# Substitutions in a minibinder against a bacterial TNase-like protein

The target is a bacterial TNase-like domain-containing protein.

Target sequence: MRKMKQRRLGILLPAVLLWAVMSDPALSQGTHRVERVIDGDTVELKNGERVRLIGINTPETVHPFKSVEFFGKEAGEFTRRLAEGKRVRIVTDVQERDRYGRLLAYVFLEDGTFLNAELLKQGYATVSTHPPNVKYVKLFRKLERQARKKGIGLWGKR

Starting binder: SLEEEARRTYRKYKAARAAYYALVYAMDDDDDDDDDAYAIKQAAADVKEDYFHQLEETLERMRRQ

This is the structural model for those sequences.
Amino acid sequence: MRKMKQRRLGILLPAVLLWAVMSDPALSQGTHRVERVIDGDTVELKNGERVRLIGINTPETVHPFKSVEFFGKEAGEFTRRLAEGKRVRIVTDVQERDRYGRLLAYVFLEDGTFLNAELLKQGYATVSTHPPNVKYVKLFRKLERQARKKGIGLWGKR
Amino acid sequence: SLEEEARRTYRKYKAARAAYYALVYAMDDDDDDDDDAYAIKQAAADVKEDYFHQLEETLERMRRQ
Repeated sequence: MRKMKQRRLGILLPAVLLWAVMSDPALSQGTHRVERVIDGDTVELKNGERVRLIGINTPETVHPFKSVEFFGKEAGEFTRRLAEGKRVRIVTDVQERDRYGRLLAYVFLEDGTFLNAELLKQGYATVSTHPPNVKYVKLFRKLERQARKKGIGLWGKR
Repeated sequence: SLEEEARRTYRKYKAARAAYYALVYAMDDDDDDDDDAYAIKQAAADVKEDYFHQLEETLERMRRQ
């Protein structure tokens, strides 16, 4: 709230634009374009926001020394195939940002695909729960269990 | 040096990652509704993520040299 006063100096912004900036996460209308996929659970929007997918964790990618981590490249490629260059709907939970400043969100593709859930369903992610962001914990545990039982993705190495 | 620091952090990250996935692959049907099992797994994930971000910071500093 106090930081929006500093935007007061951008000053003659129309009320609609200021409202959209100040009420961004929970009341954001419309869609946001994904500029690029950082890794399987992290995307960057065209507006410069980095979005971390709530409730899931994909394997990390690490450069420059490293050969690709197991399944991290695959998870990133899956997310890229579904979301990069596409418009998405961003829905927040109770805590809107993590300690790294990333926007914490449930992400929906234009066709209704729930990206967070799809990564679990296809075995690209594991459940990662950080209270108070627990809206879909039961669903996510179920999807992870189903992927584990099917032996797909990450679970194919068991 | 920064390179030596990056290598040390990477080894810690790999160890934390190995510990995390050991817990992930040990999960079974009996653990699916066990909040404590998920909390232990999540704690390990957080350690791994901390080393990952620490490594990324060190690598970024190396690129700036």

Every structure and effect on binding described here is computed, not measured.

## Step 1: E49Q+E56F

Does E49Q+E56F strengthen the binding of the starting design, our first template?

Result: No, predicted binding gets weaker, and the template stays. Binder Glu49 in helix 3 forms a salt bridge with target Arg102, while Glu56 has no steady partner. Glutamine removes the charge for that bridge, but the variant cannot be placed reliably, so the cause is uncertain.

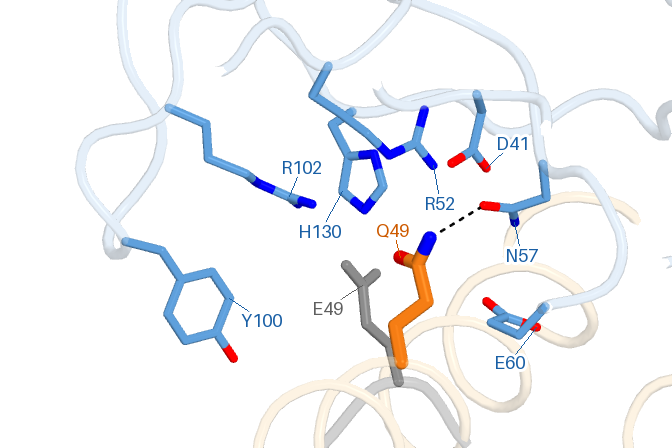
E49Q near target Arg52, Glu60 and Arg102, with the old side chain gray, the new one orange and target residues blue. Throughout, dashed lines are the polar contacts of just the one model drawn; the text goes by what most predictions agree on, which may be fewer bonds.

## Step 2: K41R+A45L

Would dropping K41R+A45L mean missing a better binder?

Result: Yes, it is predicted to bind far better and becomes the template. In helix 3, Arg41 keeps lysine's salt bridge to target Glu144 and adds a hydrogen bond to the backbone of target Val127. Leu45 packs against target Asn57 and Ser128, where alanine made no lasting contact. Both larger side chains plausibly help, although binder Tyr38 loses its contacts with Val127 and Glu144.

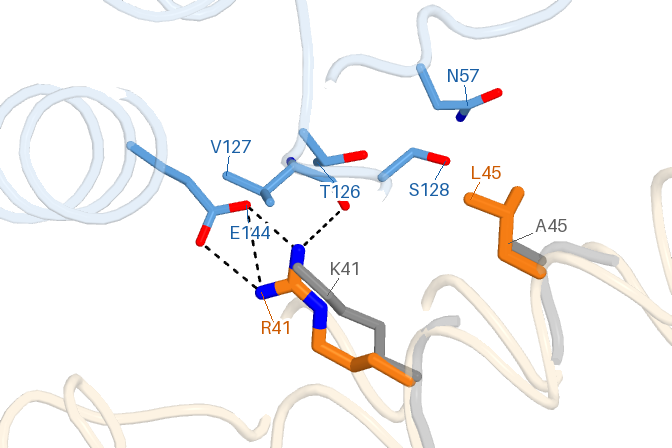
K41R+A45L with target Asn57, Val127, Ser128 and Glu144.

## Step 3: Y25K+L55A

Is binding lost with Y25K+L55A?

Result: Yes, predicted binding declines. Binder Tyr25 in helix 1 rests on target Trp155 and hydrogen-bonds to the backbone of target Leu154. Lysine keeps only the packing. In helix 3, shrinking Leu55 to alanine leaves it just grazing target Phe65. Either loss could matter.

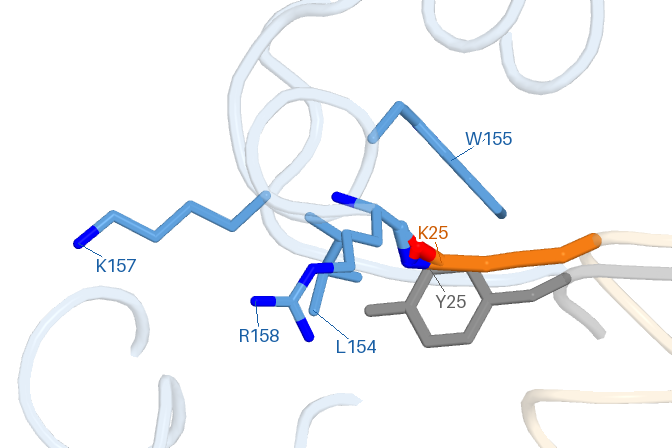
Y25K beside target Leu154 and Trp155.

## Step 4: D28A+F52N

Does D28A+F52N strengthen binding?

Result: No, predicted binding is much weaker, with no dependable binding position. In the template, the binder's loop residue Asp28 only brushes target Arg148, while Phe52 in helix 3 packs against target Glu60. Trading that broad ring for a small polar amide is a plausible cause, though it is not tested alone.

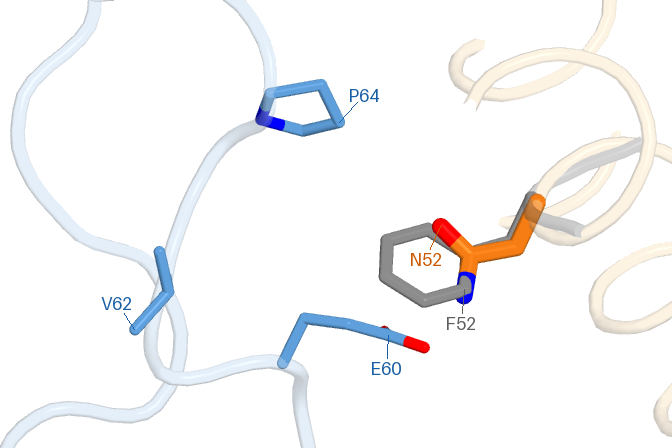
F52N laid onto the template's pose, near target Glu60, Val62 and Pro64.

## Step 5: Y20T+R41T

Would setting aside Y20T+R41T cost us a better binder?

Result: No, modelled binding falls sharply. Binder Tyr20 in helix 1 gives up its hydrogen bond to target Thr126, and position 41 loses its links to target Val127 and Glu144. Threonine can form hydrogen bonds, but it is probably too short at both sites, and it lacks arginine's charge.

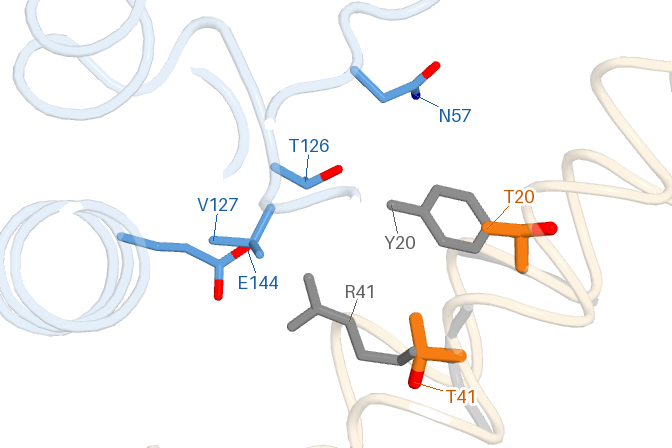
Y20T+R41T with target Thr126, Val127 and Glu144.

## Step 6: D35P+L59F

Does binding suffer with D35P+L59F?

Result: Yes, predicted binding drops steeply, and the docking becomes uncertain. In the template's helix 3, Asp35 pairs with target Arg141 and Leu59 packs on target Pro64. Proline removes the charge and restricts the backbone, while phenylalanine adds rigid bulk. Their effects cannot be separated.

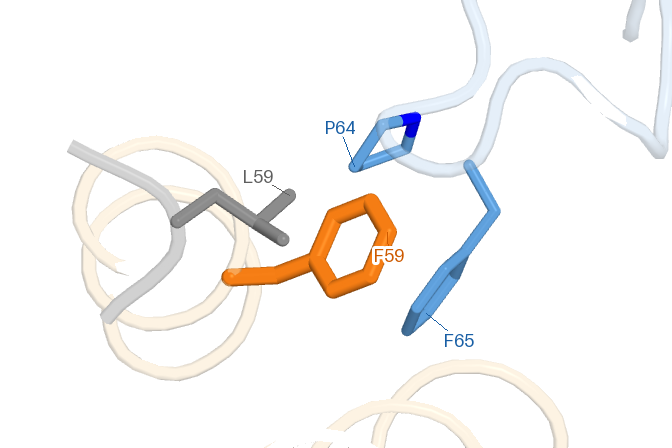
L59F superimposed on the template's pose, beside target Pro64 and Phe65.

## Step 7: D32Y+L59R

Does D32Y+L59R tighten binding?

Result: Yes, predicted binding strengthens, and this becomes the template. In helix 2, Asp32 had packed against target Arg145 and formed a salt bridge with it. Tyr32 instead lies against target Glu144, Arg145 and Arg148 and hydrogen-bonds to Glu144. Binder Asp29 takes over the bridge to Arg145, so the ring may add packing without sacrificing charge pairing. Arg59 keeps leucine's contact with target Pro64 and also reaches His63.

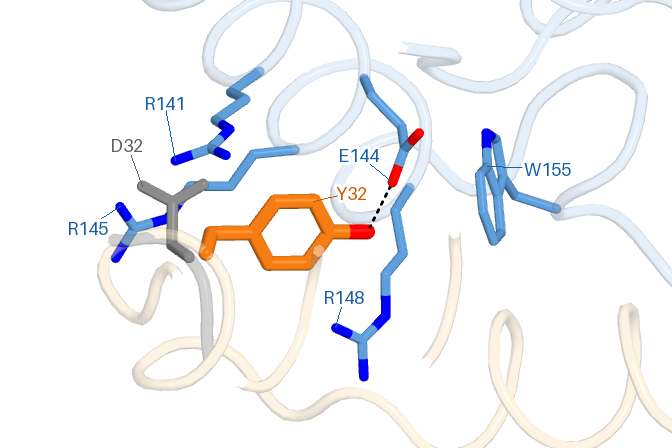
D32Y among target Glu144, Arg145 and Arg148.

## Step 8: Y25R+L55I

Would we miss a better binder by skipping Y25R+L55I?

Result: No, it is expected to bind far more weakly. Arg25 keeps neither of tyrosine's contacts with target Leu154 and Trp155. Ile55 loses the packing that leucine has on target Pro64 in this template. Isoleucine is just as hydrophobic but branches nearer the backbone, so shape may matter there.

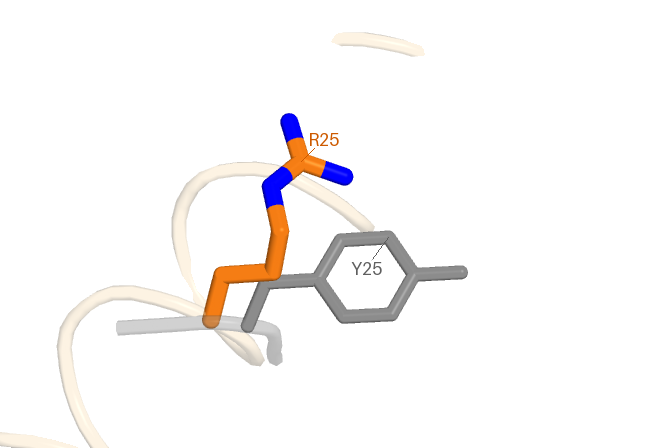
Y25R with the old binder laid onto the new pose and no target residue near enough to draw.

## Step 9: Y32W+K48R

Is binding lost with Y32W+K48R?

Result: Yes, computed binding declines. Trp32 packs on target Arg141, Lys142 and Arg145, abandoning tyrosine's hydrogen bond to Glu144. Nearby, binder Asp29 and Asp33 lose their salt bridges to Arg145, though Asp29 gains one to target Arg148. In helix 3, Arg48 retains lysine's bridge to target Glu60 and adds a hydrogen bond to Asn57. The rearrangement around the larger ring is therefore the likelier cost.

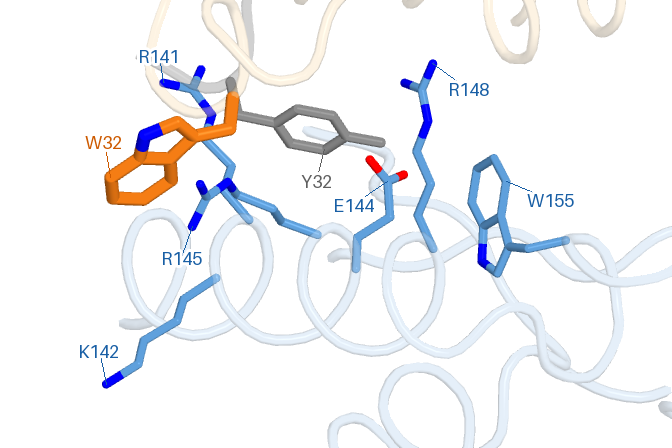
Y32W with target Arg141, Lys142, Glu144 and Arg145.

## Step 10: Y25R+Q42E

Does Y25R+Q42E improve binding?

Result: No, predicted binding is far weaker, and no trustworthy pose emerges. In the template, Gln42 in helix 3 hydrogen-bonds to target Ser128, His130 and the Thr129 backbone. Glutamate has a similar shape, but its charged side chain cannot donate hydrogen bonds. Y25R also appears in step 8's large decline, so Q42E cannot be singled out.

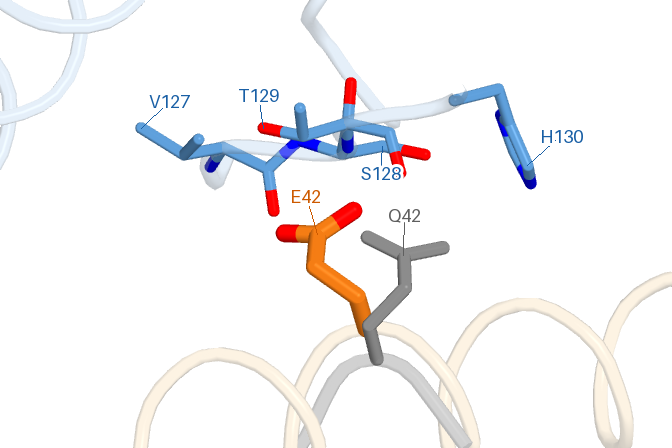
Q42E placed on the template's pose, beside target Ser128, Thr129 and His130.

## Step 11: Y25F+Q42R

Would discarding Y25F+Q42R mean losing a better binder?

Result: No, predicted binding weakens. Phe25 packs on target Trp155 and Arg158 but has no hydroxyl to bond with Leu154. Arg42 keeps the bond to the target's Thr129 backbone and packs on His130 and Pro131, yet loses the hydrogen bonds to Ser128 and His130. The new packing apparently does not repay the lost polar contacts.

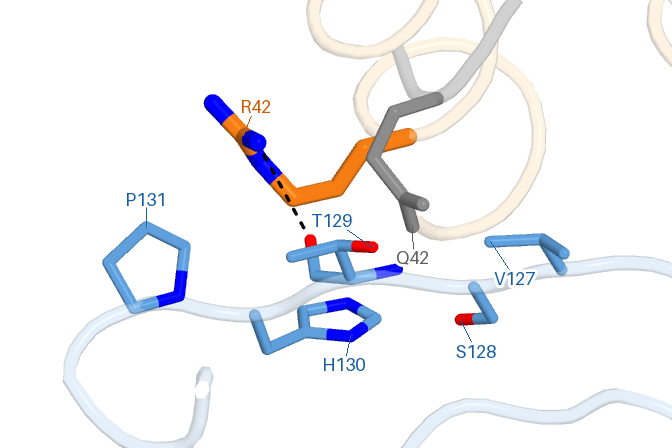
Q42R with target Ser128, Thr129, His130 and Pro131.

## Step 12: V24K+Y25E

Does binding fall with V24K+Y25E?

Result: Yes, predicted binding falls a long way, and the binder's placement is unreliable. In the template, Val24 and Tyr25 both pack against target Trp155. Two charged side chains probably make a poor cover for that large aromatic surface.

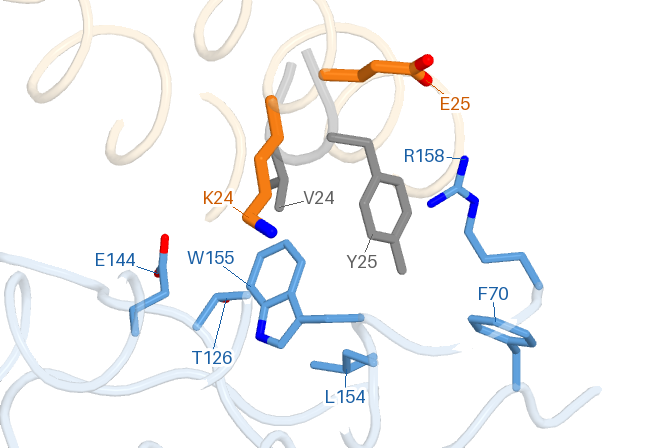
V24K+Y25E overlaid on the template's pose, near target Leu154 and Trp155.

## Step 13: Y10R+D29E

Does Y10R+D29E strengthen binding?

Result: No, modelled binding is much weaker, without a credible pose. The template's Tyr10 in helix 1 packs on target Val62, and Asp29 bridges to target Arg145 and Lys149. Arginine puts a charge by a nonpolar partner, while glutamate keeps its charge but extends it farther. Which matters more is unresolved.

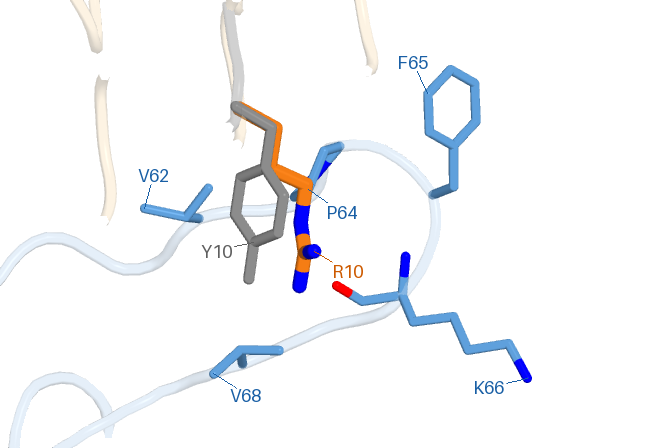
Y10R laid onto the template's pose, near target Val62, Pro64 and Phe65.

## Step 14: L45E+R59P

Would leaving out L45E+R59P mean overlooking a better binder?

Result: No, predicted binding declines. Glu45 still packs on target Asn57 but swaps packing on Ser128 for a hydrogen bond, while binder Gln42 loses its own bond to that serine. The two may compete. Pro59 touches target Pro64 but no longer His63, and proline may also distort helix 3.

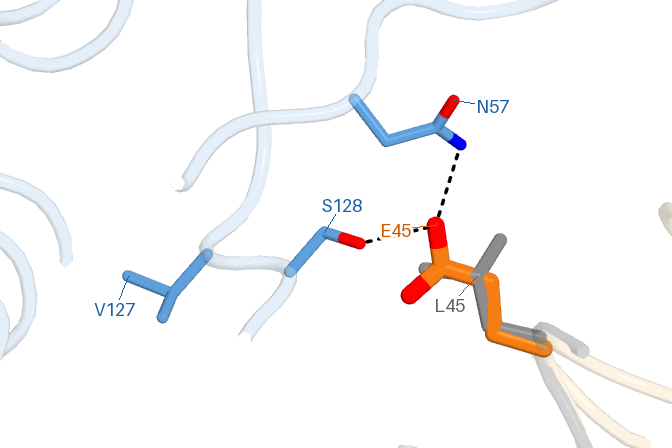
L45E with target Asn57, Val127 and Ser128.

## Step 15: E49D+R59M

Is binding lost with E49D+R59M?

Result: No, predicted binding stays about the same, so the template is unchanged. In this template binder Glu49 sits near the like charge of target Glu60, and Asp49 does too. Met59 preserves packing on target His63 and Pro64 and adds Val62, suggesting that a long, flexible side chain serves here without a positive charge.

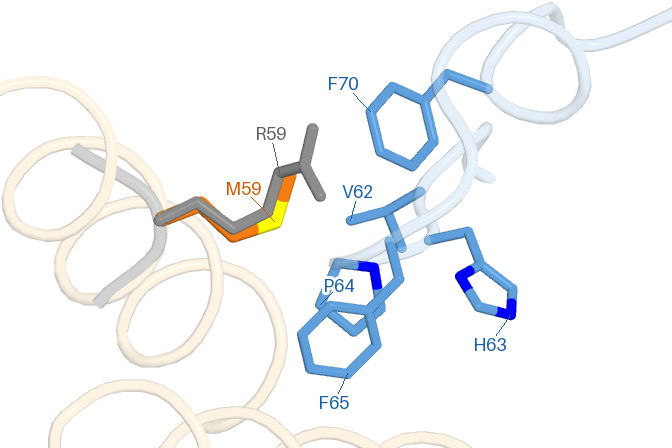
R59M beside target Val62, His63 and Pro64.

## Step 16: R7K+E49R

Does R7K+E49R make binding stronger?

Result: No, computed binding is roughly unchanged, and the template stays. Arg49 turns the repulsion from target Glu60 into a salt bridge, but it now lies near the positive target Arg52 and Arg102. In helix 1, Lys7 loses arginine's packing on target Phe65. The gains and losses may cancel.

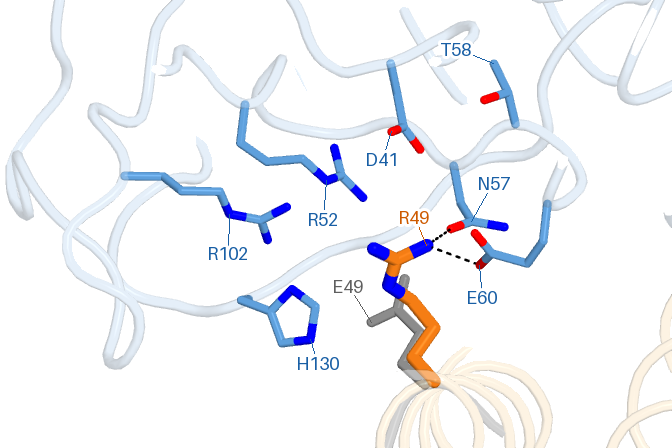
E49R among target Arg52, Glu60 and Arg102.

## Step 17: Y38F+F52W

Would dropping Y38F+F52W mean missing a better binder?

Result: Yes, it is predicted to bind better and becomes the template. In helix 3, Phe38 keeps packing on target Arg141 but leaves Val127. Trp52 offers a larger ring to phenylalanine's partners, target Glu60 and Val62. Elsewhere, binder Tyr13 gains a hydrogen bond to Glu60, and Tyr32 and the Val24 backbone gain bonds to target Arg148. These shifts may contribute, and neither substitution can be credited alone.

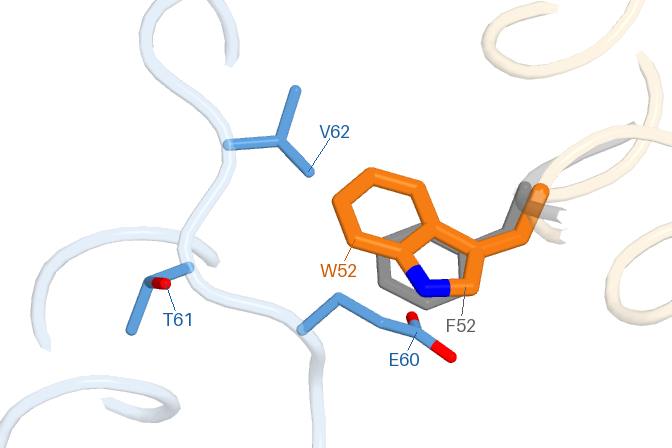
F52W against target Glu60, Thr61 and Val62.

## The overall best design

The best design carries D32Y+Y38F+K41R+A45L+F52W+L59R. It is predicted to bind far better than the start, with a confidently modelled interface.

Final binder: SLEEEARRTYRKYKAARAAYYALVYAMDDDDYDDDDAFAIRQAALDVKEDYWHQLEETRERMRRQ

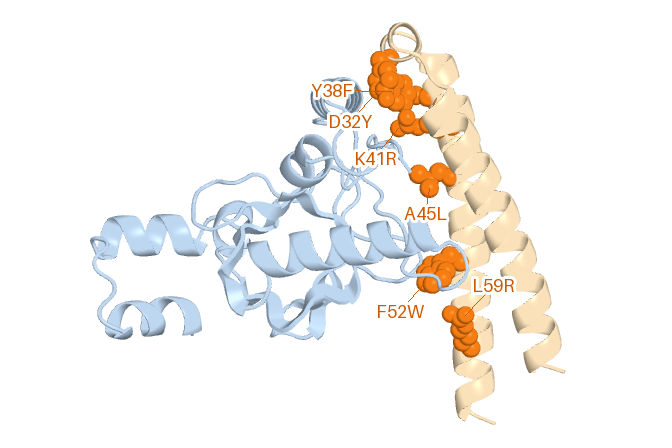
The final complex, with the target pale blue, the binder pale orange and the side chains that differ from the start as orange spheres.

## What this target wants from a binder

Because substitutions come in pairs, preferences at single positions are inferences.

Along the target's charged helix, the predictions favor binder Tyr32 against Glu144, Arg145 and Arg148, and Phe38 against Arg141. Aspartates at binder positions 29, 33 and 35 meet the helix's positive charges, and Arg41 spans target Glu144 and the Val127 backbone.

At the target's loops, they favor binder Gln42 for hydrogen bonds from Ser128 to His130, Leu45 for packing on Asn57 and Ser128, and Tyr20 for reaching Thr126. Target Glu60 is met by binder Tyr13, Lys48 and a large aromatic at 52, which also covers target Val62. Target Trp155 suits binder Val24 and Tyr25, and every variant that replaces Tyr25 is predicted to bind more weakly.

Binder position 49 faces mixed charges and shows no clear charge preference. Position 59 appears to accept arginine or methionine, and it has no steady contact in the final model.

The predictions argue against short polar side chains at binder positions 20, 41 and 52, charges at 24, 25, 42 and 45, tryptophan at 32, and proline at 35 or 59.